# Side-chain replacements in a minibinder against a plasmid maintenance system killer protein

The binder covers a patch on the plasmid maintenance system killer protein from Sphingomonadales that is made of helical turns, neighboring loops and a little of a strand. Leucine, alanine, proline and aromatic side chains lie there alongside histidines and charged residues. The binder is a helical miniprotein of 75 residues.

Target sequence: MKIITIRDKRLKALVENPGLTAVKGLDPFETRRIIEMLAAIRVMNHPLDLLAFPKWKAHELKPGQPGKWALTVTGNYRLTFRVDIARQEVTVLDYEDYH

Starting binder sequence: RTYTEAELTDLKYEALRIVYRAYQASPERYDEDDVHLLAALVRGGNYSLDAALLRLRRNPSDAEIRRFLEAVRRQ

Here is the predicted structure of the unmutated complex.
Amino acid sequence: MKIITIRDKRLKALVENPGLTAVKGLDPFETRRIIEMLAAIRVMNHPLDLLAFPKWKAHELKPGQPGKWALTVTGNYRLTFRVDIARQEVTVLDYEDYH
Amino acid sequence: RTYTEAELTDLKYEALRIVYRAYQASPERYDEDDVHLLAALVRGGNYSLDAALLRLRRNPSDAEIRRFLEAVRRQ
């Protein structure tokens, strides 16, 4: 799916600069896992594809936020995004702390 | 009957959705590893489950989900 809008500057840097492996404000584990997640998102046909990665704990944030998905990066930090399946688009890509 | 690539793709995601929702509703009745295995097979695109997919779509009961997951494990 195509990534259209990005809220977090660190994620924007990783999306817009192929080959970037370090970003201020992300540790090496976070950066590597986010790069892997972005790669999977770019090639996915459906967010359910992300269930192939058990450690990411991919889930839809229903009923509160339909169409929004979350992946566990580390601890309480989540990669979050909205999916439009018909348009094959990902929007509002963000890095959130879920306490 | 021959199915298009698009039709088979739709069947695969429908099956994955059925299984995922059943697991969410009753985690004690289903194995999480079966959900992840099915997702990996759907993502990989290389398996022979066409008849099992159609059977599950016709009747997505608990018994049919379990039969389908047995076929998935044999892949």
């Amino acid at each position: 799916m195509k990534i259209i809008t990005i809220r977090d500057k660190r994620l924007k840097a990783l999306v817009e600069n192929p080959g970037l492996t370090a970003v201020k404000g992300l540790d090496p584990f976070e950066t590597r896992r986010i790069i892997e997640m972005l790669a999977a998102i770019r090639v996915m046909n459906h967010p359910l594809d992300l269930l192939a990665f058990p450690k990411w704990k991919a889930h839809e944030l229903k009923p509160g936020q339909p169409g929004k998905w979350a992946l566990t990066v580390t601890g309480n930090y989540r990669l979050t995004f909205r999916v439009d399946i018909a348009r094959q688009e990902v929007t509002v890509l963000d890095y959130e702390d879920y306490h | 009957r021959t199915y298009t690539e698009a039709e088979l793709t739709d069947l695969k995601y429908e099956a994955l959705r059925i299984v995922y929702r059943a697991y969410q509703a009753s985690p004690e009745r289903y194995d999480e590893d079966d959900v992840h295995l099915l997702a990996a097979l759907v993502r990989g695109g290389n398996y022979s489950l066409d008849a099992a997919l159609l059977r599950l779509r016709r009747n997505p009961s608990d018994a049919e989900i379990r039969r389908f997951l047995e076929a998935v494990r044999r892949q």

All structures and outcomes here are computed, not measured in an experiment. Each mutant is built on and compared with the current lead, the best design so far, which at first is the starting binder. Replacements are always in the binder.

1. Q: What do Tyr13Leu and His36Glu do together? A: The pair is predicted to be harmful. In the current lead, Tyr13 on helix 1 rests against target His46 and Asp49 and hydrogen-bonds to the latter. His36 on helix 2 hydrogen-bonds to the backbone of target Leu51 and lies against target Pro54. Leucine has no hydroxyl and glutamate has no ring, so either replacement could be responsible, but the mutant cannot be placed reliably on the target.

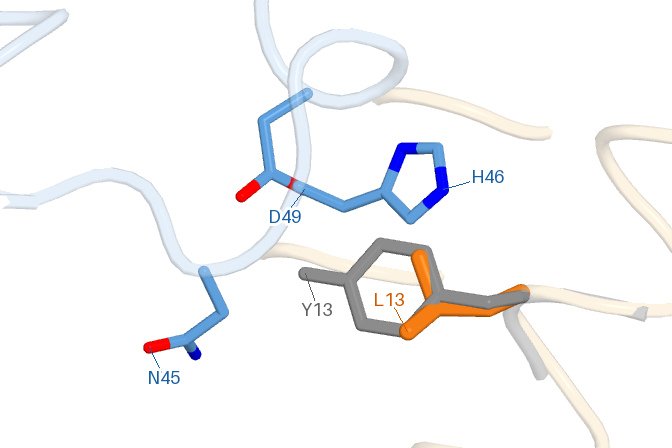
Tyr13Leu is laid onto the earlier design's pose near target Asn45, His46 and Asp49, with the old side chain gray, the new one orange and target residues blue. Each close-up shows one of several predicted models, with close polar atoms joined by dashes; the description keeps to bonds found in a majority of the models.

2. Q: How does a mutant with Tyr13Ser and Arg17Tyr fare? A: It is computed to be unfavorable. Serine is probably too short to fill the tyrosine's place against target His46 and Asp49, while the original Arg17, one turn along helix 1, only grazes target His46 and Leu48. The modelled complex is too uncertain to show what the new tyrosine does.

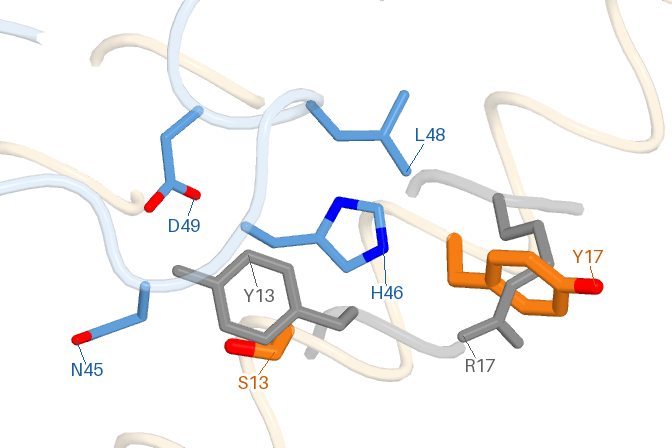
Tyr13Ser and Arg17Tyr are shown with target Asn45, His46, Leu48 and Asp49.

3. Q: What is the effect of Tyr13Ser alone? A: It is predicted to be very harmful. No dependable binding arrangement emerges, which suggests that the ring against target His46 and the hydrogen bond to target Asp49 help anchor the binder. Serine also has a hydroxyl, but holds it much closer to the backbone and offers little surface for packing.

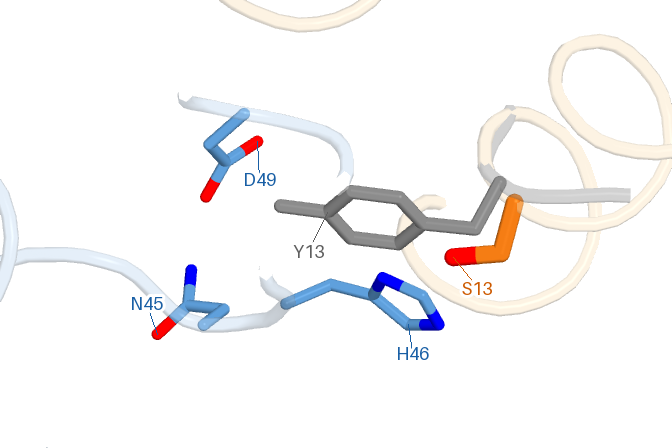
Tyr13Ser is overlaid on the earlier pose beside target Asn45, His46 and Asp49.

4. Q: What follows from Leu16Arg with Arg17Lys, both on helix 1? A: The combination is computed to be strongly unfavorable. Leu16 makes a hydrophobic contact with target Leu48, whereas Arg17 only brushes the surface. Putting a charge against that leucine is a plausible cause, though the mutant's position is unresolved and the two replacements are not separated.

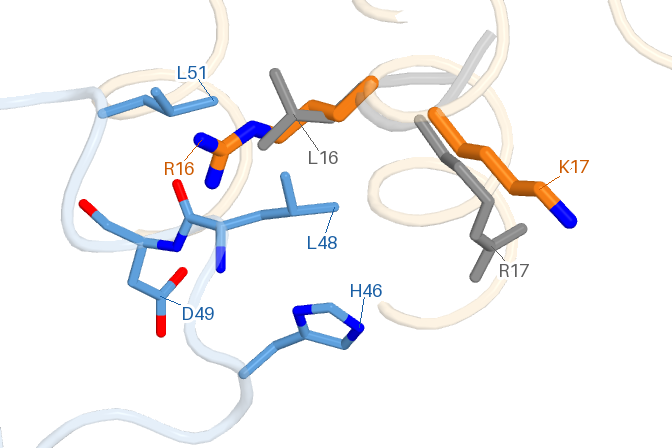
Leu16Arg and Arg17Lys are overlaid on the earlier pose with target His46, Leu48, Asp49 and Leu51.

5. Q: How does Arg55Ile, on helix 3, affect the design? A: This replacement is predicted to be very harmful. Arg55 has no consistent contact with the target, yet the mutant has no trustworthy placement. The contacts do not explain the result, although an effect on the binder's own fold is possible.

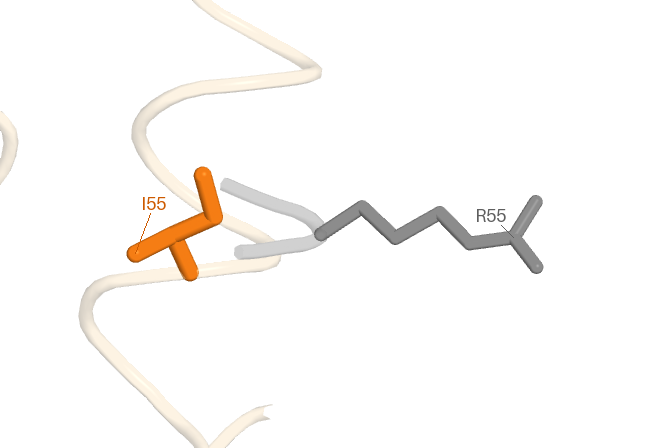
Arg55Ile is overlaid on the earlier pose, with no target residue near enough to draw.

6. Q: What does Tyr13Gly do? A: It is computed to be strongly unfavorable. Glycine removes the whole side chain that meets target His46 and Asp49, and the binder's placement becomes uncertain. Glycine also tends to loosen helices, but the similar result with serine points to the missing tyrosine as the shared cause.

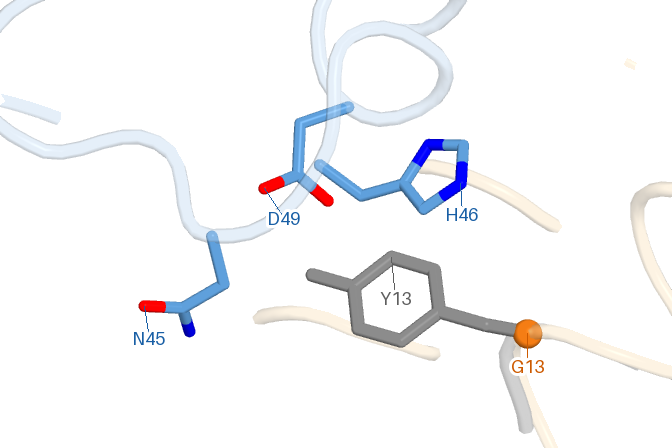
Tyr13Gly is superimposed on the earlier pose near target Asn45, His46 and Asp49.

7. Q: What comes of pairing Tyr13Thr with His36Tyr? A: Together they are predicted to be very harmful. Threonine lacks tyrosine's reach toward target Asp49, and a bulkier ring at position 36 may not reproduce histidine's hydrogen bond to the backbone of target Leu51. Both explanations are inferences, since the mutant gives no clear complex.

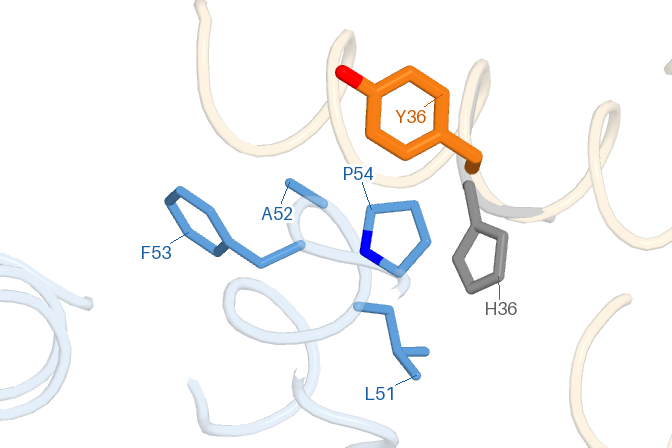
His36Tyr is superimposed on the earlier pose with target Leu51, Ala52, Phe53 and Pro54.

8. Q: How does Arg21Asp, on helix 1, affect the design? A: It is computed to be strongly favorable. Arg21 holds a positive charge close to target Lys62, which is also positive, whereas Asp21 forms a salt bridge with it. Turning repulsion into attraction probably explains the gain. Binder Arg17 also acquires a salt bridge with target Glu60, although it now sits near the like charge of target Lys62. This mutant becomes the current lead.

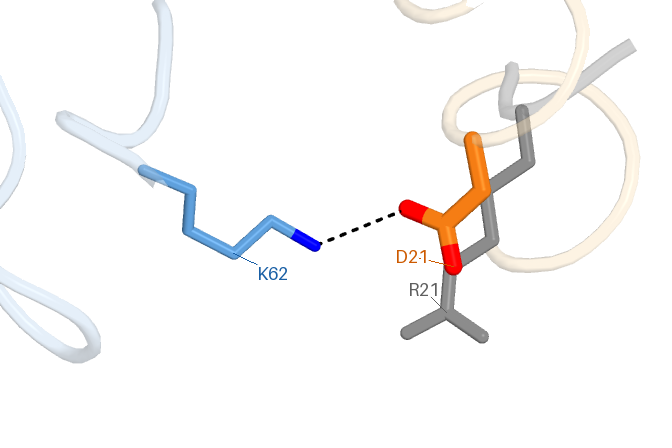
Arg21Asp is shown with target Lys62.

9. Q: What do Thr2Arg and Arg43Lys do together? A: They are predicted to be harmful. Position 2, in a loop, makes no lasting target contact with either side chain. On helix 2, Arg43 lies against target Phe53, but Lys43 meets target Asp49 instead. Arginine's flat guanidinium group may suit the aromatic ring better, though Thr2Arg could also contribute.

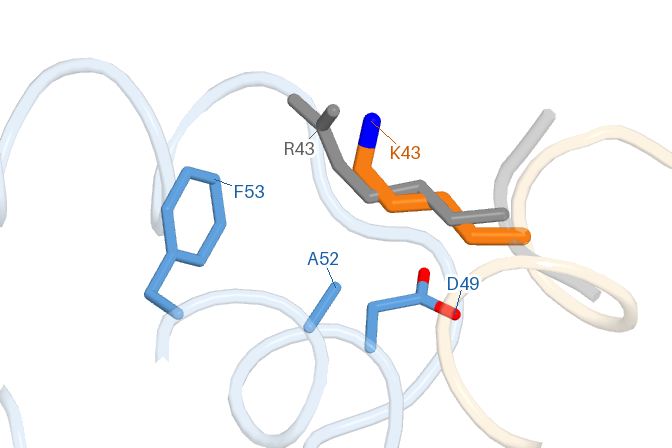
Arg43Lys is shown with target Asp49, Ala52 and Phe53.

10. Q: How does Tyr13Thr fare alongside Arg43Lys? A: This mutant is computed to be strongly unfavorable. Thr13 still touches target His46 but loses both the packing and the hydrogen bond with target Asp49. Lys43 only skims target Ala52 and Phe53. Contacts thin out on both helices, which may account for the size of the loss.

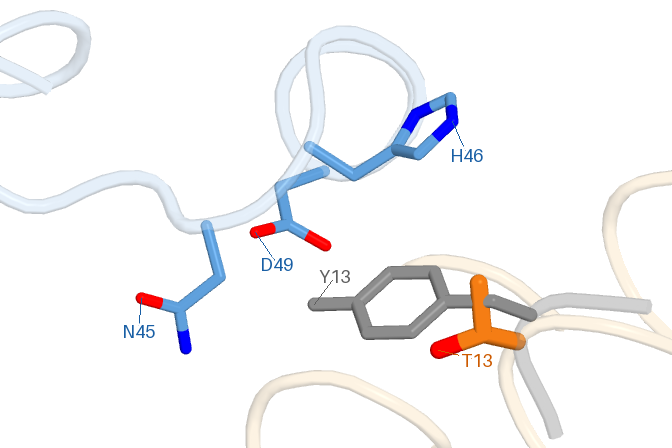
Tyr13Thr appears beside target Asn45, His46 and Asp49.

11. Q: What follows from Leu41Ala and Arg43Pro on helix 2? A: The pair is predicted to be harmful. Position 41 has no regular target contact before or after, while Pro43 gives up arginine's contact with target Phe53. Proline can also distort a helix, and the smaller alanine could alter the binder's internal packing, so several causes are possible.

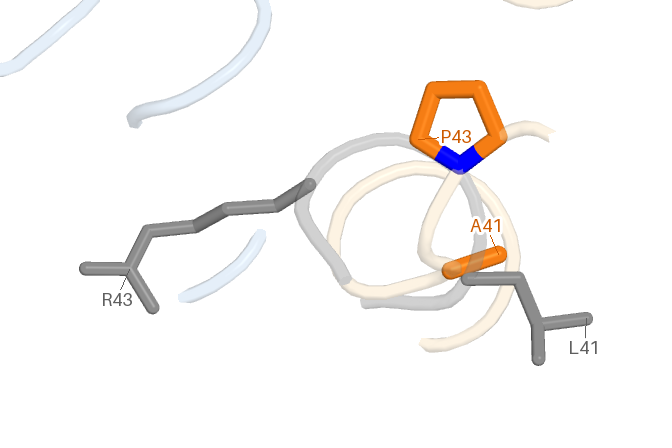
Arg43Pro and Leu41Ala are shown with the old binder laid onto the new pose and no target residue close enough to draw.

12. Q: What is the effect of Leu49Val with Glu64Asn? A: The combination is computed to be favorable. Binder position 49 is in a loop and position 64 is on helix 4, and neither engages the target consistently before or after. The contacts offer no explanation. Both replacements are carried into the current lead.

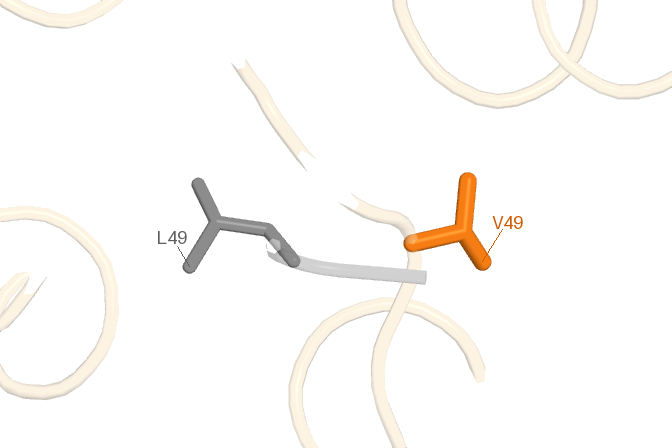
Leu49Val is shown with no target residue within drawing distance.

13. Q: What comes of pairing Ala40Arg with Tyr47Leu? A: They are predicted to be helpful. On helix 2, Ala40 scarcely reaches target Ala52, while the longer Arg40 settles against it. Loop position 47 has no stable target contact in either form. Elsewhere, binder Tyr13 gains packing against target Leu48, and binder Gln24 gains a hydrogen bond to the backbone of target Glu60. The pair may seat the binder more snugly, though neither replacement can be credited alone. Both join the current lead.

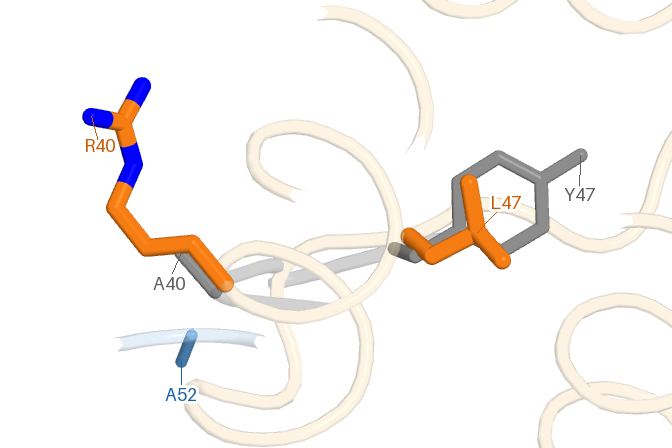
Ala40Arg and Tyr47Leu are shown with target Ala52.

14. Q: How does a mutant with Tyr20Ser and Ala39Phe fare? A: It is computed to be strongly unfavorable. In the current lead, Tyr20 on helix 1 nestles against target Leu48, Leu51 and Trp69 and hydrogen-bonds to the backbone of target Glu60. Ala39 on helix 2 fits against target Leu51 and Ala52. Serine could leave a hollow and phenylalanine could crowd its neighbors, but the mutant's placement is too uncertain to tell.

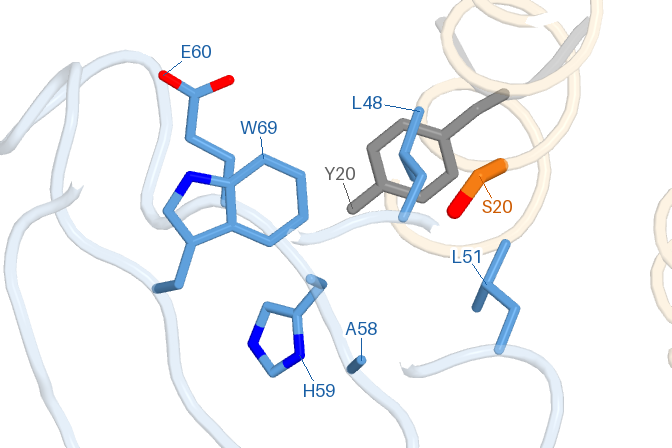
Tyr20Ser appears with target Leu48, Leu51, Ala58, His59, Glu60 and Trp69.

15. Q: What do Gln24His and His36Leu do together? A: The two are predicted to be very harmful. His24 on helix 1 loses glutamine's hydrogen bond to the backbone of target Glu60. Leu36 still meets target Pro54, but its side chain cannot hydrogen-bond to the backbone of target Leu51. Binder Tyr20 also loses contact with target Trp69, as does binder Ala39 with target Ala52. The two hydrogen bonds may therefore help align the surrounding packing.

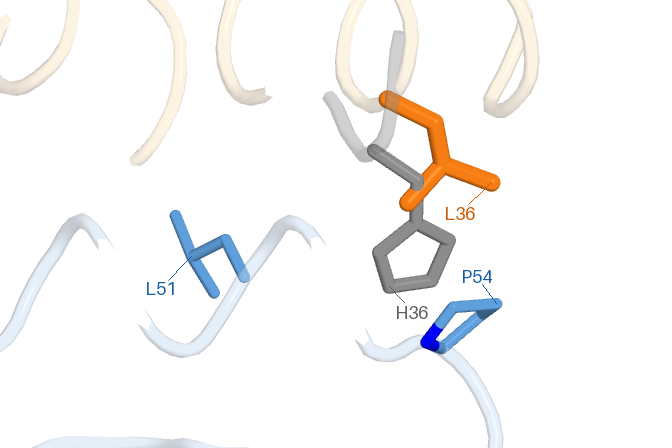
His36Leu is shown beside target Leu51 and Pro54.

16. Q: What is the effect of Leu16Val with Tyr20Phe? A: This pair is computed to be strongly unfavorable. Val16 still touches target Leu48, and Phe20 keeps the contacts with target Leu48, Leu51 and Trp69 while adding His59. The clearest loss is the hydrogen bond to the backbone of target Glu60. That suggests the tyrosine hydroxyl matters, although valine, being shorter and less suited to a helix than leucine, may share the responsibility.

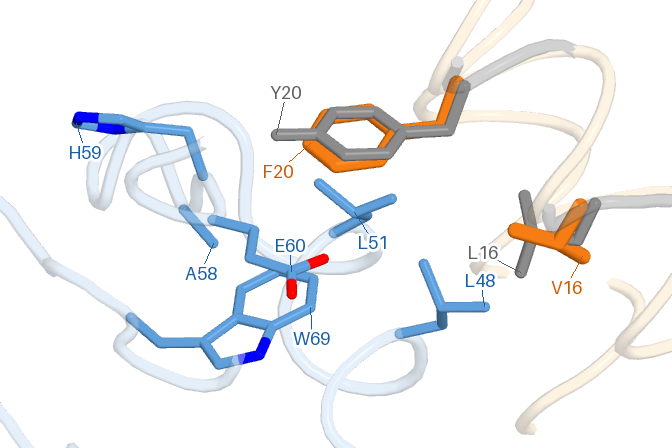
Tyr20Phe and Leu16Val are shown with target Leu48, Leu51, Ala58, His59, Glu60 and Trp69.

17. Q: What follows from Tyr13Ser with Tyr20Trp? A: The mutant is predicted to be very harmful. Ser13 keeps none of tyrosine's contacts with target His46, Leu48 and Asp49. Trp20 stays against target Leu48 and Leu51 but loses target Trp69 and the backbone hydrogen bond. The salt bridges from binder Arg17 to target Glu60 and from binder Asp21 to target Lys62 also vanish, as does Arg17's closeness to that lysine, suggesting that helix 1 shifts.

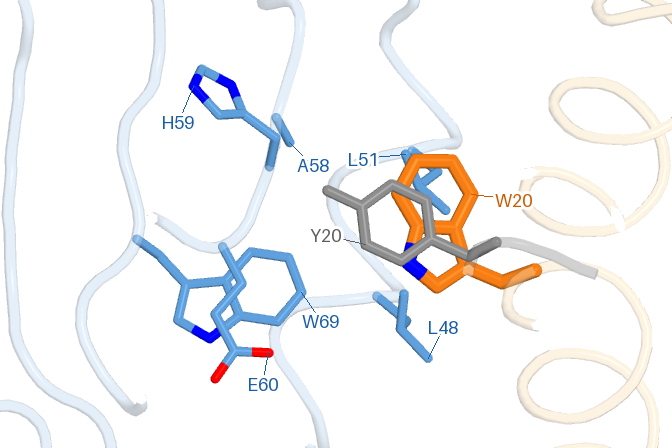
Tyr20Trp appears with target Leu48, Leu51, Ala58, His59, Glu60 and Trp69.

The best design overall is mutant 13, which carries Arg21Asp, Ala40Arg, Tyr47Leu, Leu49Val and Glu64Asn. Compared with the start, this set is computed to be strongly favorable, and the interface is predicted with confidence.

Final binder sequence: RTYTEAELTDLKYEALRIVYDAYQASPERYDEDDVHLLARLVRGGNLSVDAALLRLRRNPSDANIRRFLEAVRRQ

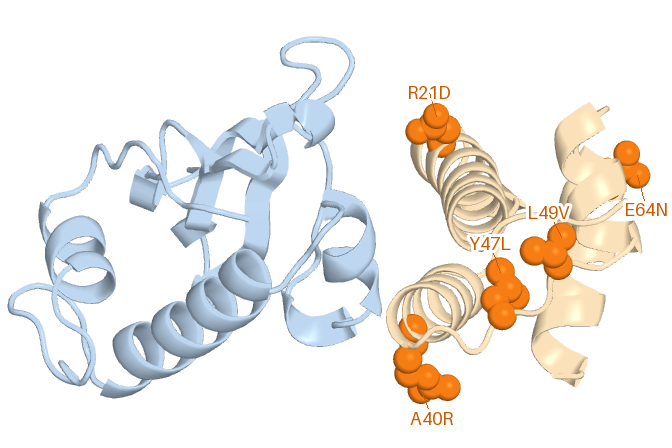
The whole final complex is shown with the target pale blue, the binder pale orange and the side chains that differ from the start as orange spheres.

The predictions favor a binder that combines packing with well-placed polar groups on helices 1 and 2. On helix 1, they favor tyrosine at position 13, against target His46, Leu48 and Asp49, and at position 20, against target Leu48, Leu51 and Trp69, each also supplying a hydrogen bond. Between them, hydrophobic Leu16 covers target Leu48. A negative side chain at position 21 suits target Lys62, while binder Arg17 and Gln24 engage the side chain and backbone of target Glu60, respectively.

On helix 2, the favored design has a hydrogen-bonding histidine at position 36 for the backbone of target Leu51, a small alanine at 39, and arginines at 40 and 43 that reach target Ala52 and Phe53, respectively. The evidence is clearest for positions 13 and 21, since the other interface positions change only in pairs. The predictions argue against shrinking Tyr13, placing a positive charge at position 21, or putting isoleucine at position 55 despite its distance from the target. Less directly, they argue against charging position 16, replacing Tyr20 or Arg43, enlarging Ala39, or giving up the hydrogen bonds to the target's backbone.